Side-chain replacements in a minibinder against an OST-HTH/LOTUS domain-containing protein

The target was an OST-HTH/LOTUS domain-containing protein from Dysgonomonas macrotermitis.

Target sequence: MDLLNSKNIDVFCIVSSDSDYTPLAQRIREEGVTVIGYGESKTPVAFVNSCKKFIFSDQEPEKNPKSEKGDTPAVLLQKEAELFDKAYESAADGKEEVTLSQIGMAMKKIKPKFKTGRYGCKTLGAIYEKLDKYEVIQTGQKGIYSVVRKKQSQ

Starting binder sequence: SNNEMNFLVLLDFKDKKGRKKVAYFYVTLNKKTFKMGIYPYDWKKGEPSEEFYKNLKKEIDFSELIDYVMDIVMIVYDELEKEKNQ

The predicted pose of the binder on its target:
Amino acid sequence: MDLLNSKNIDVFCIVSSDSDYTPLAQRIREEGVTVIGYGESKTPVAFVNSCKKFIFSDQEPEKNPKSEKGDTPAVLLQKEAELFDKAYESAADGKEEVTLSQIGMAMKKIKPKFKTGRYGCKTLGAIYEKLDKYEVIQTGQKGIYSVVRKKQSQ
Amino acid sequence: SNNEMNFLVLLDFKDKKGRKKVAYFYVTLNKKTFKMGIYPYDWKKGEPSEEFYKNLKKEIDFSELIDYVMDIVMIVYDELEKEKNQ
């Protein structure tokens, strides 16, 4: 509660599916602060209703026909390339170049539990370097950050 | 107009040993800057400390947790902006 009182907070976001936070949500709303919940669809209804708005993190499986048990990370990346197309297009919003940070934010909206390790990579940039459709270009004064764009094809 | 929006995010998660933990994240969204800080706050003790923060960083993948919080904040922000336009 000291954090709430010591800062100018517009939104208090509770990331959990546990109904134990229901009294906390109610208390914070009584203080005049907007309370937003984020969690799975299994979240008990009492907690969901205690928040001004509740955002469900779970989604329908997207590409089960393209994913087979036992695929190598490289094969899995090619089979699931549409995921990275969606993240790129969402982040780009019509622009040609998009930072990896912007793509990462878009990816978390599409698949909140996304992890690069599924594809044998430590970073999102390494994934896009492996996708033939894209190129990763270092930019900025010292090459501090990278952008992704589509390759031109003949 | 002022385009700053301040979030306080409570997140429960599991550490590397599978133990349930709770963390608070203070995030400020601004058209010119994006800022995020972690408040090492244990609400049961009532006060943050540097030692709690250091121990938290040893127990979790800190970059993954920050990425997750950042994504959630952006989703919440987008939903709130949609409501203003209705």

Every structure and effect reported here came from computational prediction, and none was measured.

The first design made two replacements, I72W and L80A, in the starting binder, which served as the initial reference. In the binder's second helix, I72 had rested against target V15 and Y38, and L80 had grazed target V11 and I36. The pair was not predicted to change binding and was dropped. W72 kept the same partners and A80 made no lasting contact, so the larger ring apparently offered no clear advantage in this pairing.

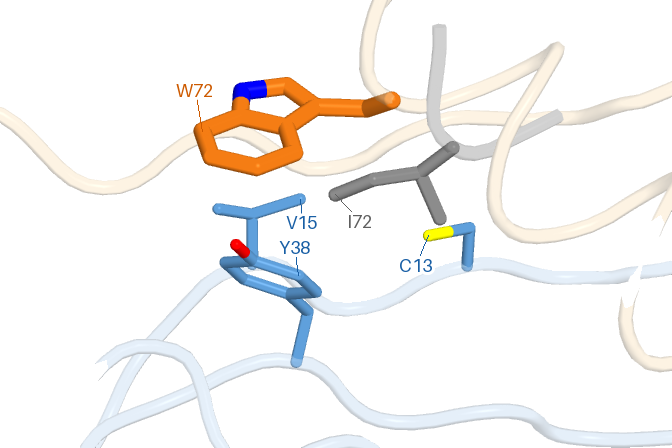
I72W is shown with the old side chain in gray, the new one in orange, and target C13, V15 and Y38 in blue. Throughout, dashed lines are the polar contacts of just the one model drawn; the text goes by what most predictions agree on, which may be fewer bonds.

M74L replaced a methionine in the same helix that had touched target M105. Afterward, the binder was predicted to hold the target more tightly, and this design became the reference. L74 lay against target K108, and binder F34 gained contact with target S101. The shorter, branched leucine may have let the binder settle better against this helical part of the target.

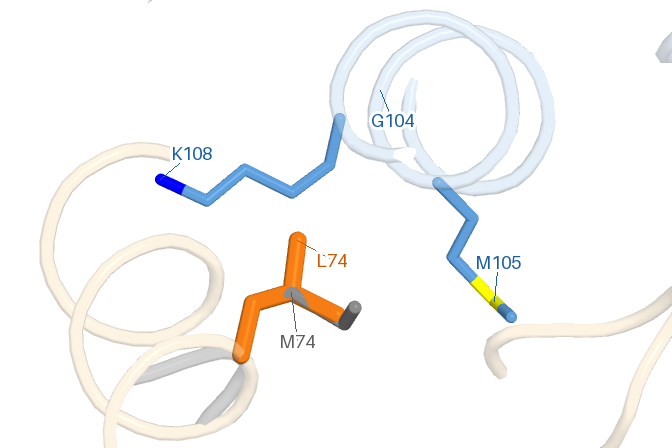
M74L is shown near target G104, M105 and K108, with the old binder overlaid on the new pose.

N6K and D12H altered the binder's first strand. N6 had touched target N8 and formed backbone hydrogen bonds with D10 and V11, while D12 had hydrogen-bonded to target S16, Y21 and the V15 backbone. The design showed a loss in predicted affinity and was discarded. K6 preserved its position's contacts, but H12 retained only target Y21. The lost bonds made position 12 the likelier cause, although the replacements were not separated.

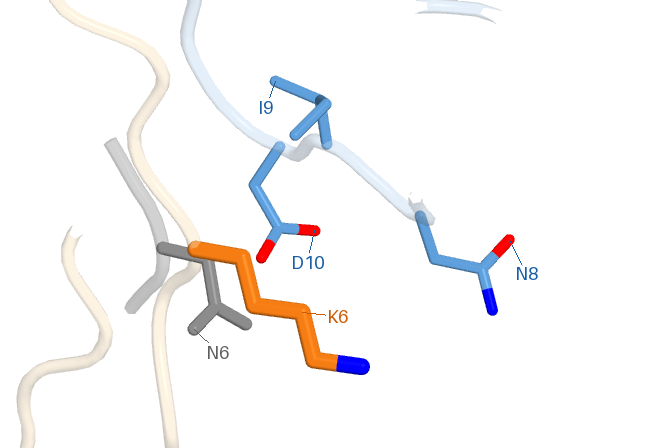
N6K is shown beside target N8, I9 and D10.

S63T changed a serine in the binder's second helix that had no consistent target contact. Binding was expected to be neither stronger nor weaker, so the reference stood. T63 formed a hydrogen bond to target Q138, which perhaps did little more than replace bonds to water.

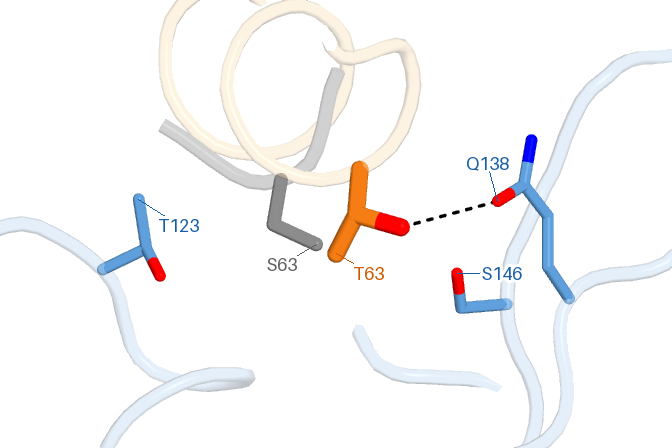
S63T is shown with target T123, Q138 and S146.

The next design combined E4R and V76I. Binder E4, in the first strand, had brushed target D10, and V76, in the second helix, had touched target I36. Grafting these onto the reference left its modelled grip unchanged, and neither was kept. I76 added contact with target C13, while R4 still only brushed D10, probably too marginally to benefit from the opposite charge.

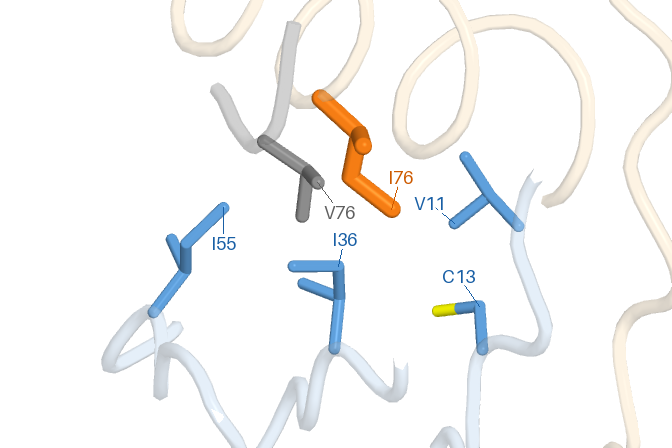
V76I is shown among target V11, C13, I36 and I55.

K57R and E79Y altered the binder's first and second helices, respectively. K57 had touched target K142 and G143 and hydrogen-bonded to the K142 backbone. E79 had contacted target I55 and formed a salt bridge with K53. Together they made no clear difference to predicted binding and were set aside. R57 kept only the hydrogen bond, Y79 lay against target I36 and K53, and binder E83 gained a salt bridge to target K52. These gains and losses may have cancelled.

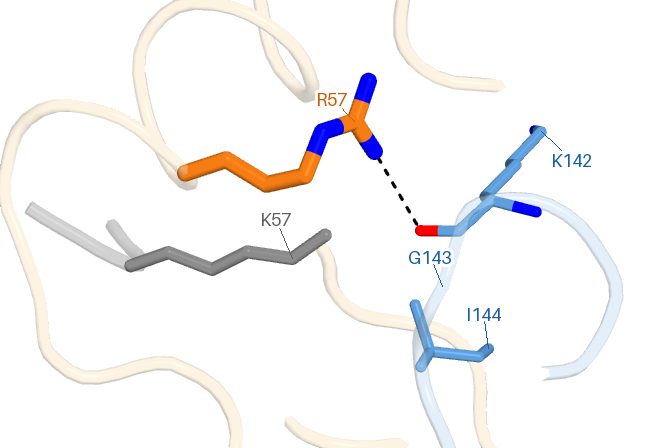
K57R is shown next to target K142, G143 and I144.

L8F enlarged a first-strand binder residue that had nestled among target L3, I9 and F12. The resulting binder was predicted to hold on more loosely than the reference, so leucine stayed. F8 kept those partners and its backbone hydrogen bonds, but binder Y24 lost target L3 and F12, and binder W43 lost target D2. The ring may have crowded its neighbors out of a patch that leucine already filled.

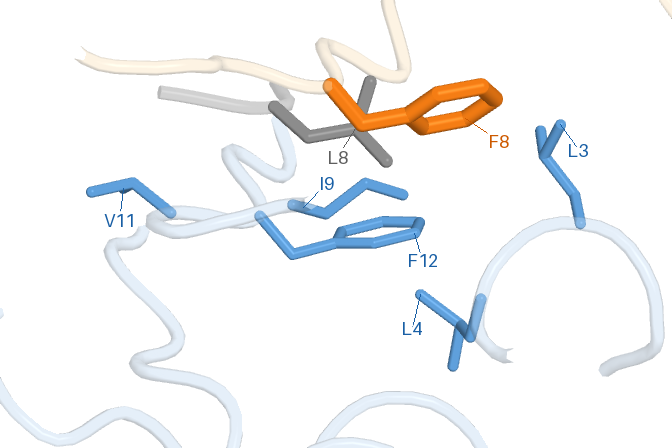
L8F is shown among target L3, L4, I9, V11 and F12.

S63T was then paired with Y68H in the binder's second helix, where S63 had lacked a stable partner and Y68 had lightly touched target V15 and Y38. Computed affinity fell, and the pair was rejected. T63 only grazed target Q138, and H68 had no persistent contact. Because S63T alone had been neutral, the loss probably arose from Y68H, whose smaller, more polar ring may have suited these hydrophobic surroundings less well.

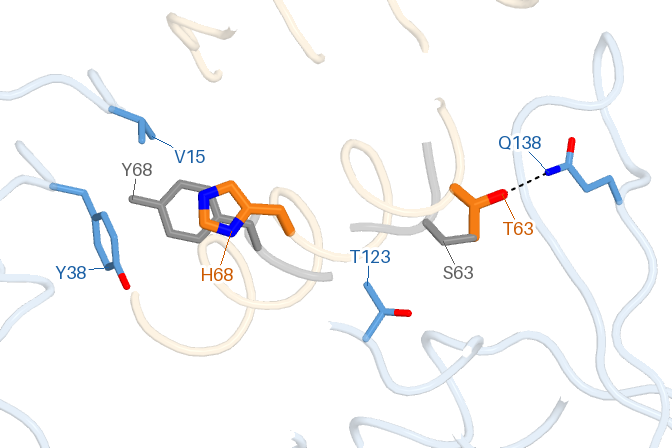
S63T and Y68H are shown with target V15, Y38, T123 and Q138.

F34L and I72F followed. F34, in the binder's third strand, had touched target S101, and binder I72 had contacted target V15 and Y38. There was reason to expect weaker binding, and the reference was retained. L34 touched target Q102 and M105 and hydrogen-bonded to S101 through its backbone, while F72 added target C13. These extra contacts did not explain the decline, and neither replacement could be singled out.

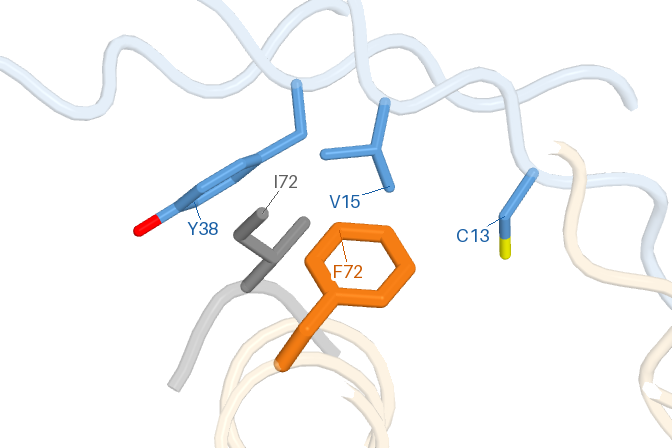
I72F is shown against target C13, V15 and Y38.

M36W placed tryptophan at a third-strand binder position where methionine had made no regular target contact. Adding it to the reference loosened the predicted grip, and it was not kept. W36 touched and hydrogen-bonded to target S101, but binder F34 lost S101, binder Y39 lost target L3, and binder D12 lost its hydrogen bond to target Y21. Accommodating the large ring apparently disturbed more useful interactions.

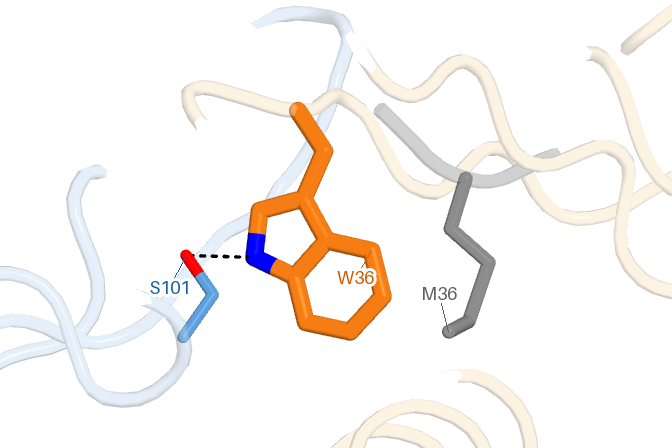
M36W is shown beside target S101, with the old binder overlaid on the new pose.

In the design carrying L11F and I66V, the old first-strand leucine had rested on target V15, and the old second-helix isoleucine had just reached target I144. The pair was predicted to help binding, and the design became the reference. F11 stayed on V15, while V66 contacted both Q138 and I144 of the target. A broader ring over V15 or a closer approach by the smaller valine could have contributed, but their effects were not separated.

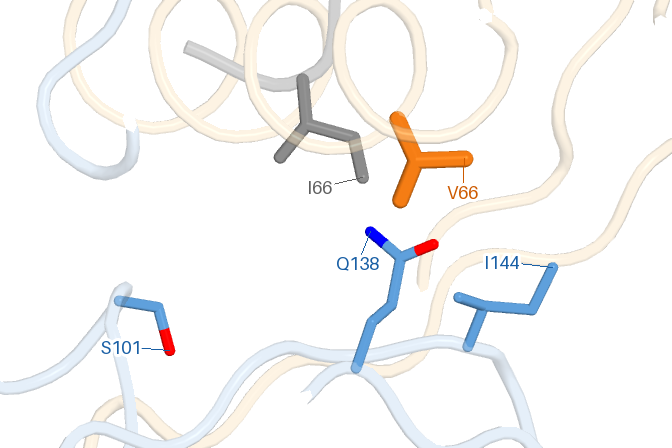
I66V is shown with target S101, Q138 and I144.

M5R and L10M both lay in the binder's first strand, where M5 had touched target D10 and L10 had sat among target F12, I14 and Y21. With them, the modelled binder held the target less tightly than the reference, and both were dropped. R5 stayed against D10 without forming a salt bridge, and M10 additionally reached target L24, but binder S63 and V66 lost target Q138. Flexible methionine may have fitted the hydrophobic site less well, though an effect of the arginine could not be excluded.

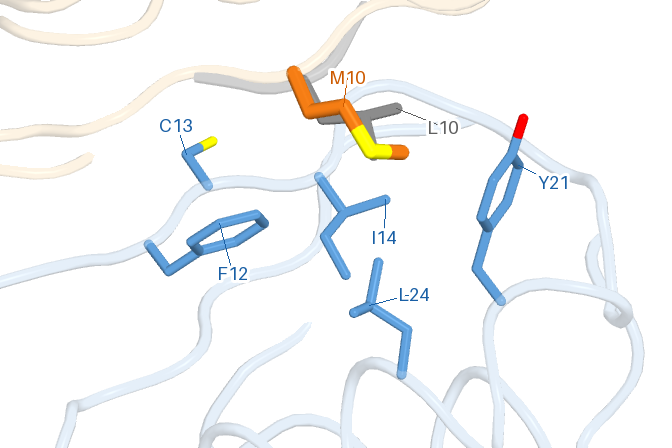
L10M is shown among target F12, C13, I14, Y21 and L24.

D12E and Y53E came next. Binder D12 had hydrogen-bonded to target S16 and Y21 while lying near the like-charged D18, and Y53, in the binder's first helix, had no steady partner. The result was a gain in predicted affinity, and this design became the reference. E12 kept both bonds, added others to target S19 and the V15 backbone, and no longer placed its charge close to D18. E53 merely skimmed target I144. Glutamate's longer reach at position 12 was a plausible explanation, although it was never tested alone.

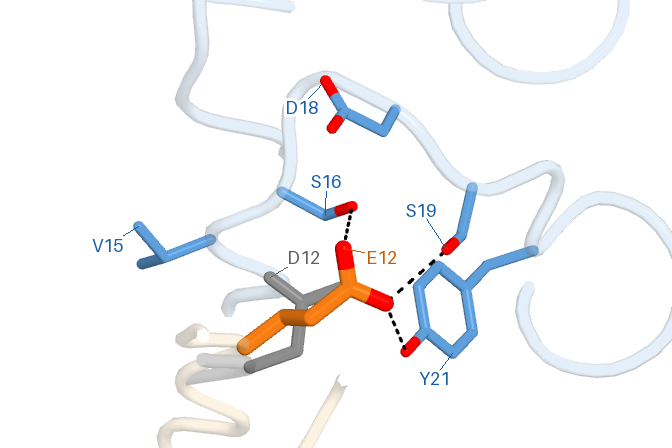
D12E is shown with target V15, S16, D18, S19 and Y21.

L10D and F11W changed adjacent residues in the binder's first strand. L10 had lain among target F12, I14 and Y21, its backbone paired with C13 and V15, and F11 had covered target V15. Predicted binding fell sharply, and neither replacement was kept. The binder shifted on the target: binder D10 hydrogen-bonded to target S16 and Y21, close to the like-charged D18, while W11 had no lasting contact. Binder E4 also took over from N6 in pairing with the backbone of target D10. The strand appeared to have slipped by two residues, perhaps because aspartate could not settle in the hydrophobic site, though the tryptophan may also have contributed.

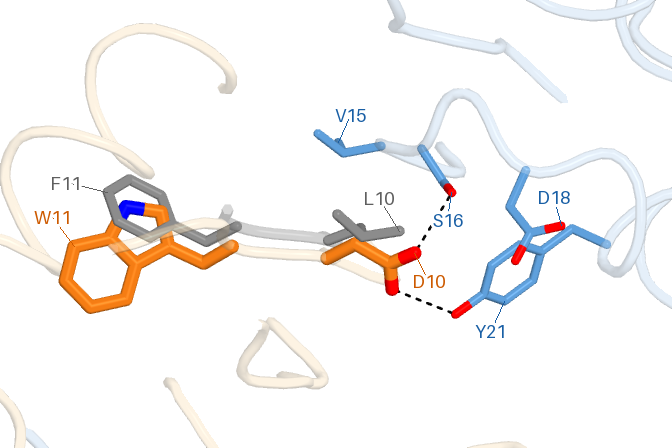
L10D and F11W are shown with target V15, S16, D18 and Y21, with the old binder overlaid on the new pose.

F34V shrank a third-strand binder residue that by now lay against target Q102 and M105, with its backbone hydrogen-bonded to S101. Binding was expected to be much weaker, and phenylalanine was retained. V34 touched target S101 and M105 but lacked the hydrogen bond, and binder positions 33, 34 and 35 all lost contacts with target Q102. The large ring probably held this whole segment against the target helix.

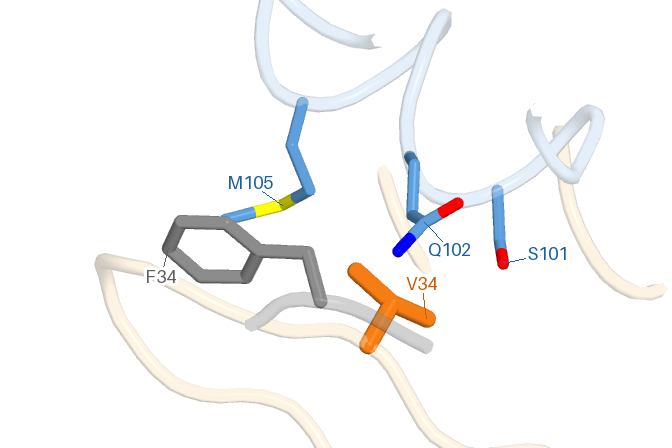
F34V is shown beside target S101, Q102 and M105.

N6H replaced the first-strand asparagine whose side chain had hydrogen-bonded to the backbone of target N8. Introducing it left the predicted grip about the same, and the reference stood. H6 lost that bond, but both it and binder Y26 gained contact with target I9. The backbone bonds to target D10 and V11 persisted, suggesting that they mattered more here than the side chain did.

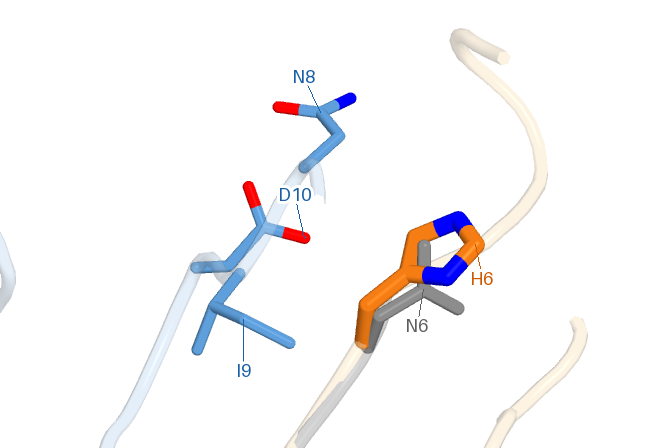
N6H is shown next to target N8, I9 and D10.

V9T and M36D put polar residues into the binder's first and third strands. V9 had made glancing contact with target C13 and V15, and M36 now rested on target S101. The pair was predicted to hurt binding severely and was discarded. T9 touched C13 and D36 hydrogen-bonded to target T99 and S101, but binder T33, F34 and K35 lost interactions with target S101 or Q102. The cost of burying polar groups may have outweighed the new bonds, with each replacement's share unknown.

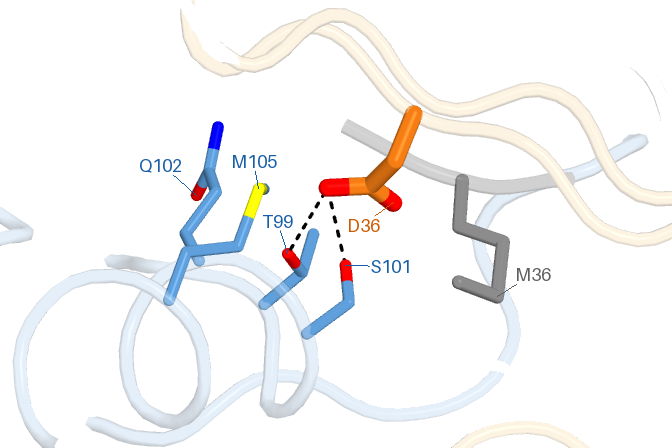
M36D is shown with target T99, S101, Q102 and M105.

The best design overall carried L11F, D12E, Y53E, I66V and M74L. It was predicted to bind far better than the starting binder, and its interface was modelled with confidence.

Final binder sequence: SNNEMNFLVLFEFKDKKGRKKVAYFYVTLNKKTFKMGIYPYDWKKGEPSEEFEKNLKKEIDFSELVDYVMDIVLIVYDELEKEKNQ

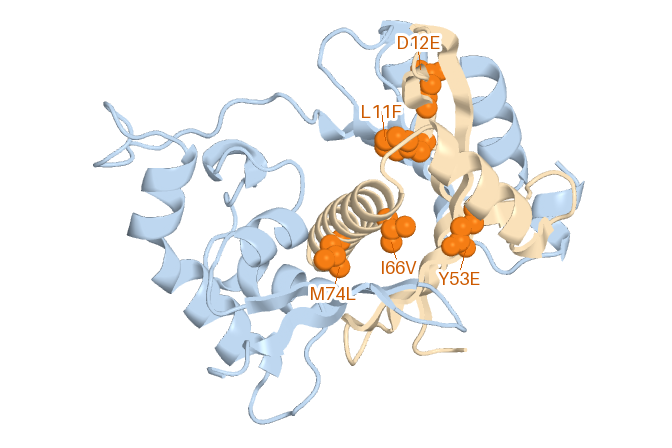
The final complex is shown with the target in pale blue, the binder in pale orange, and the side chains that differ from the start as orange spheres.

The predictions favored a binder whose first strand paired, through the backbone of positions 6, 8, 10 and 12, with target D10 to V15. The preferred side chains there were leucine at position 8, against target I9 and F12, and leucine at 10, among target F12, I14 and Y21. Phenylalanine at 11 covered target V15, and glutamate at 12 reached target S16, S19 and Y21, although each arrived with a second replacement. Against the target helix spanning S101 to K108, the models favored a large aromatic residue at binder position 34, methionine at 36 and leucine at 74, the only replacement that helped on its own. The binder's second helix completed the interface with valine at 66 by target Q138 and I144, tyrosine at 68, aliphatic residues at 72, 75 and 76 over the target's strands, and glutamates near target K53.

The models disfavored extra bulk at binder positions 8 and 36, a small side chain at 34 and, probably, histidine at 12 or 68. Aspartate in place of the hydrophobic residue at 10 or 36 accompanied large predicted losses, each time as part of a pair. A new contact or hydrogen bond was not in itself enough to strengthen predicted binding, particularly when the strand pairing or the segment around binder F34 was disturbed.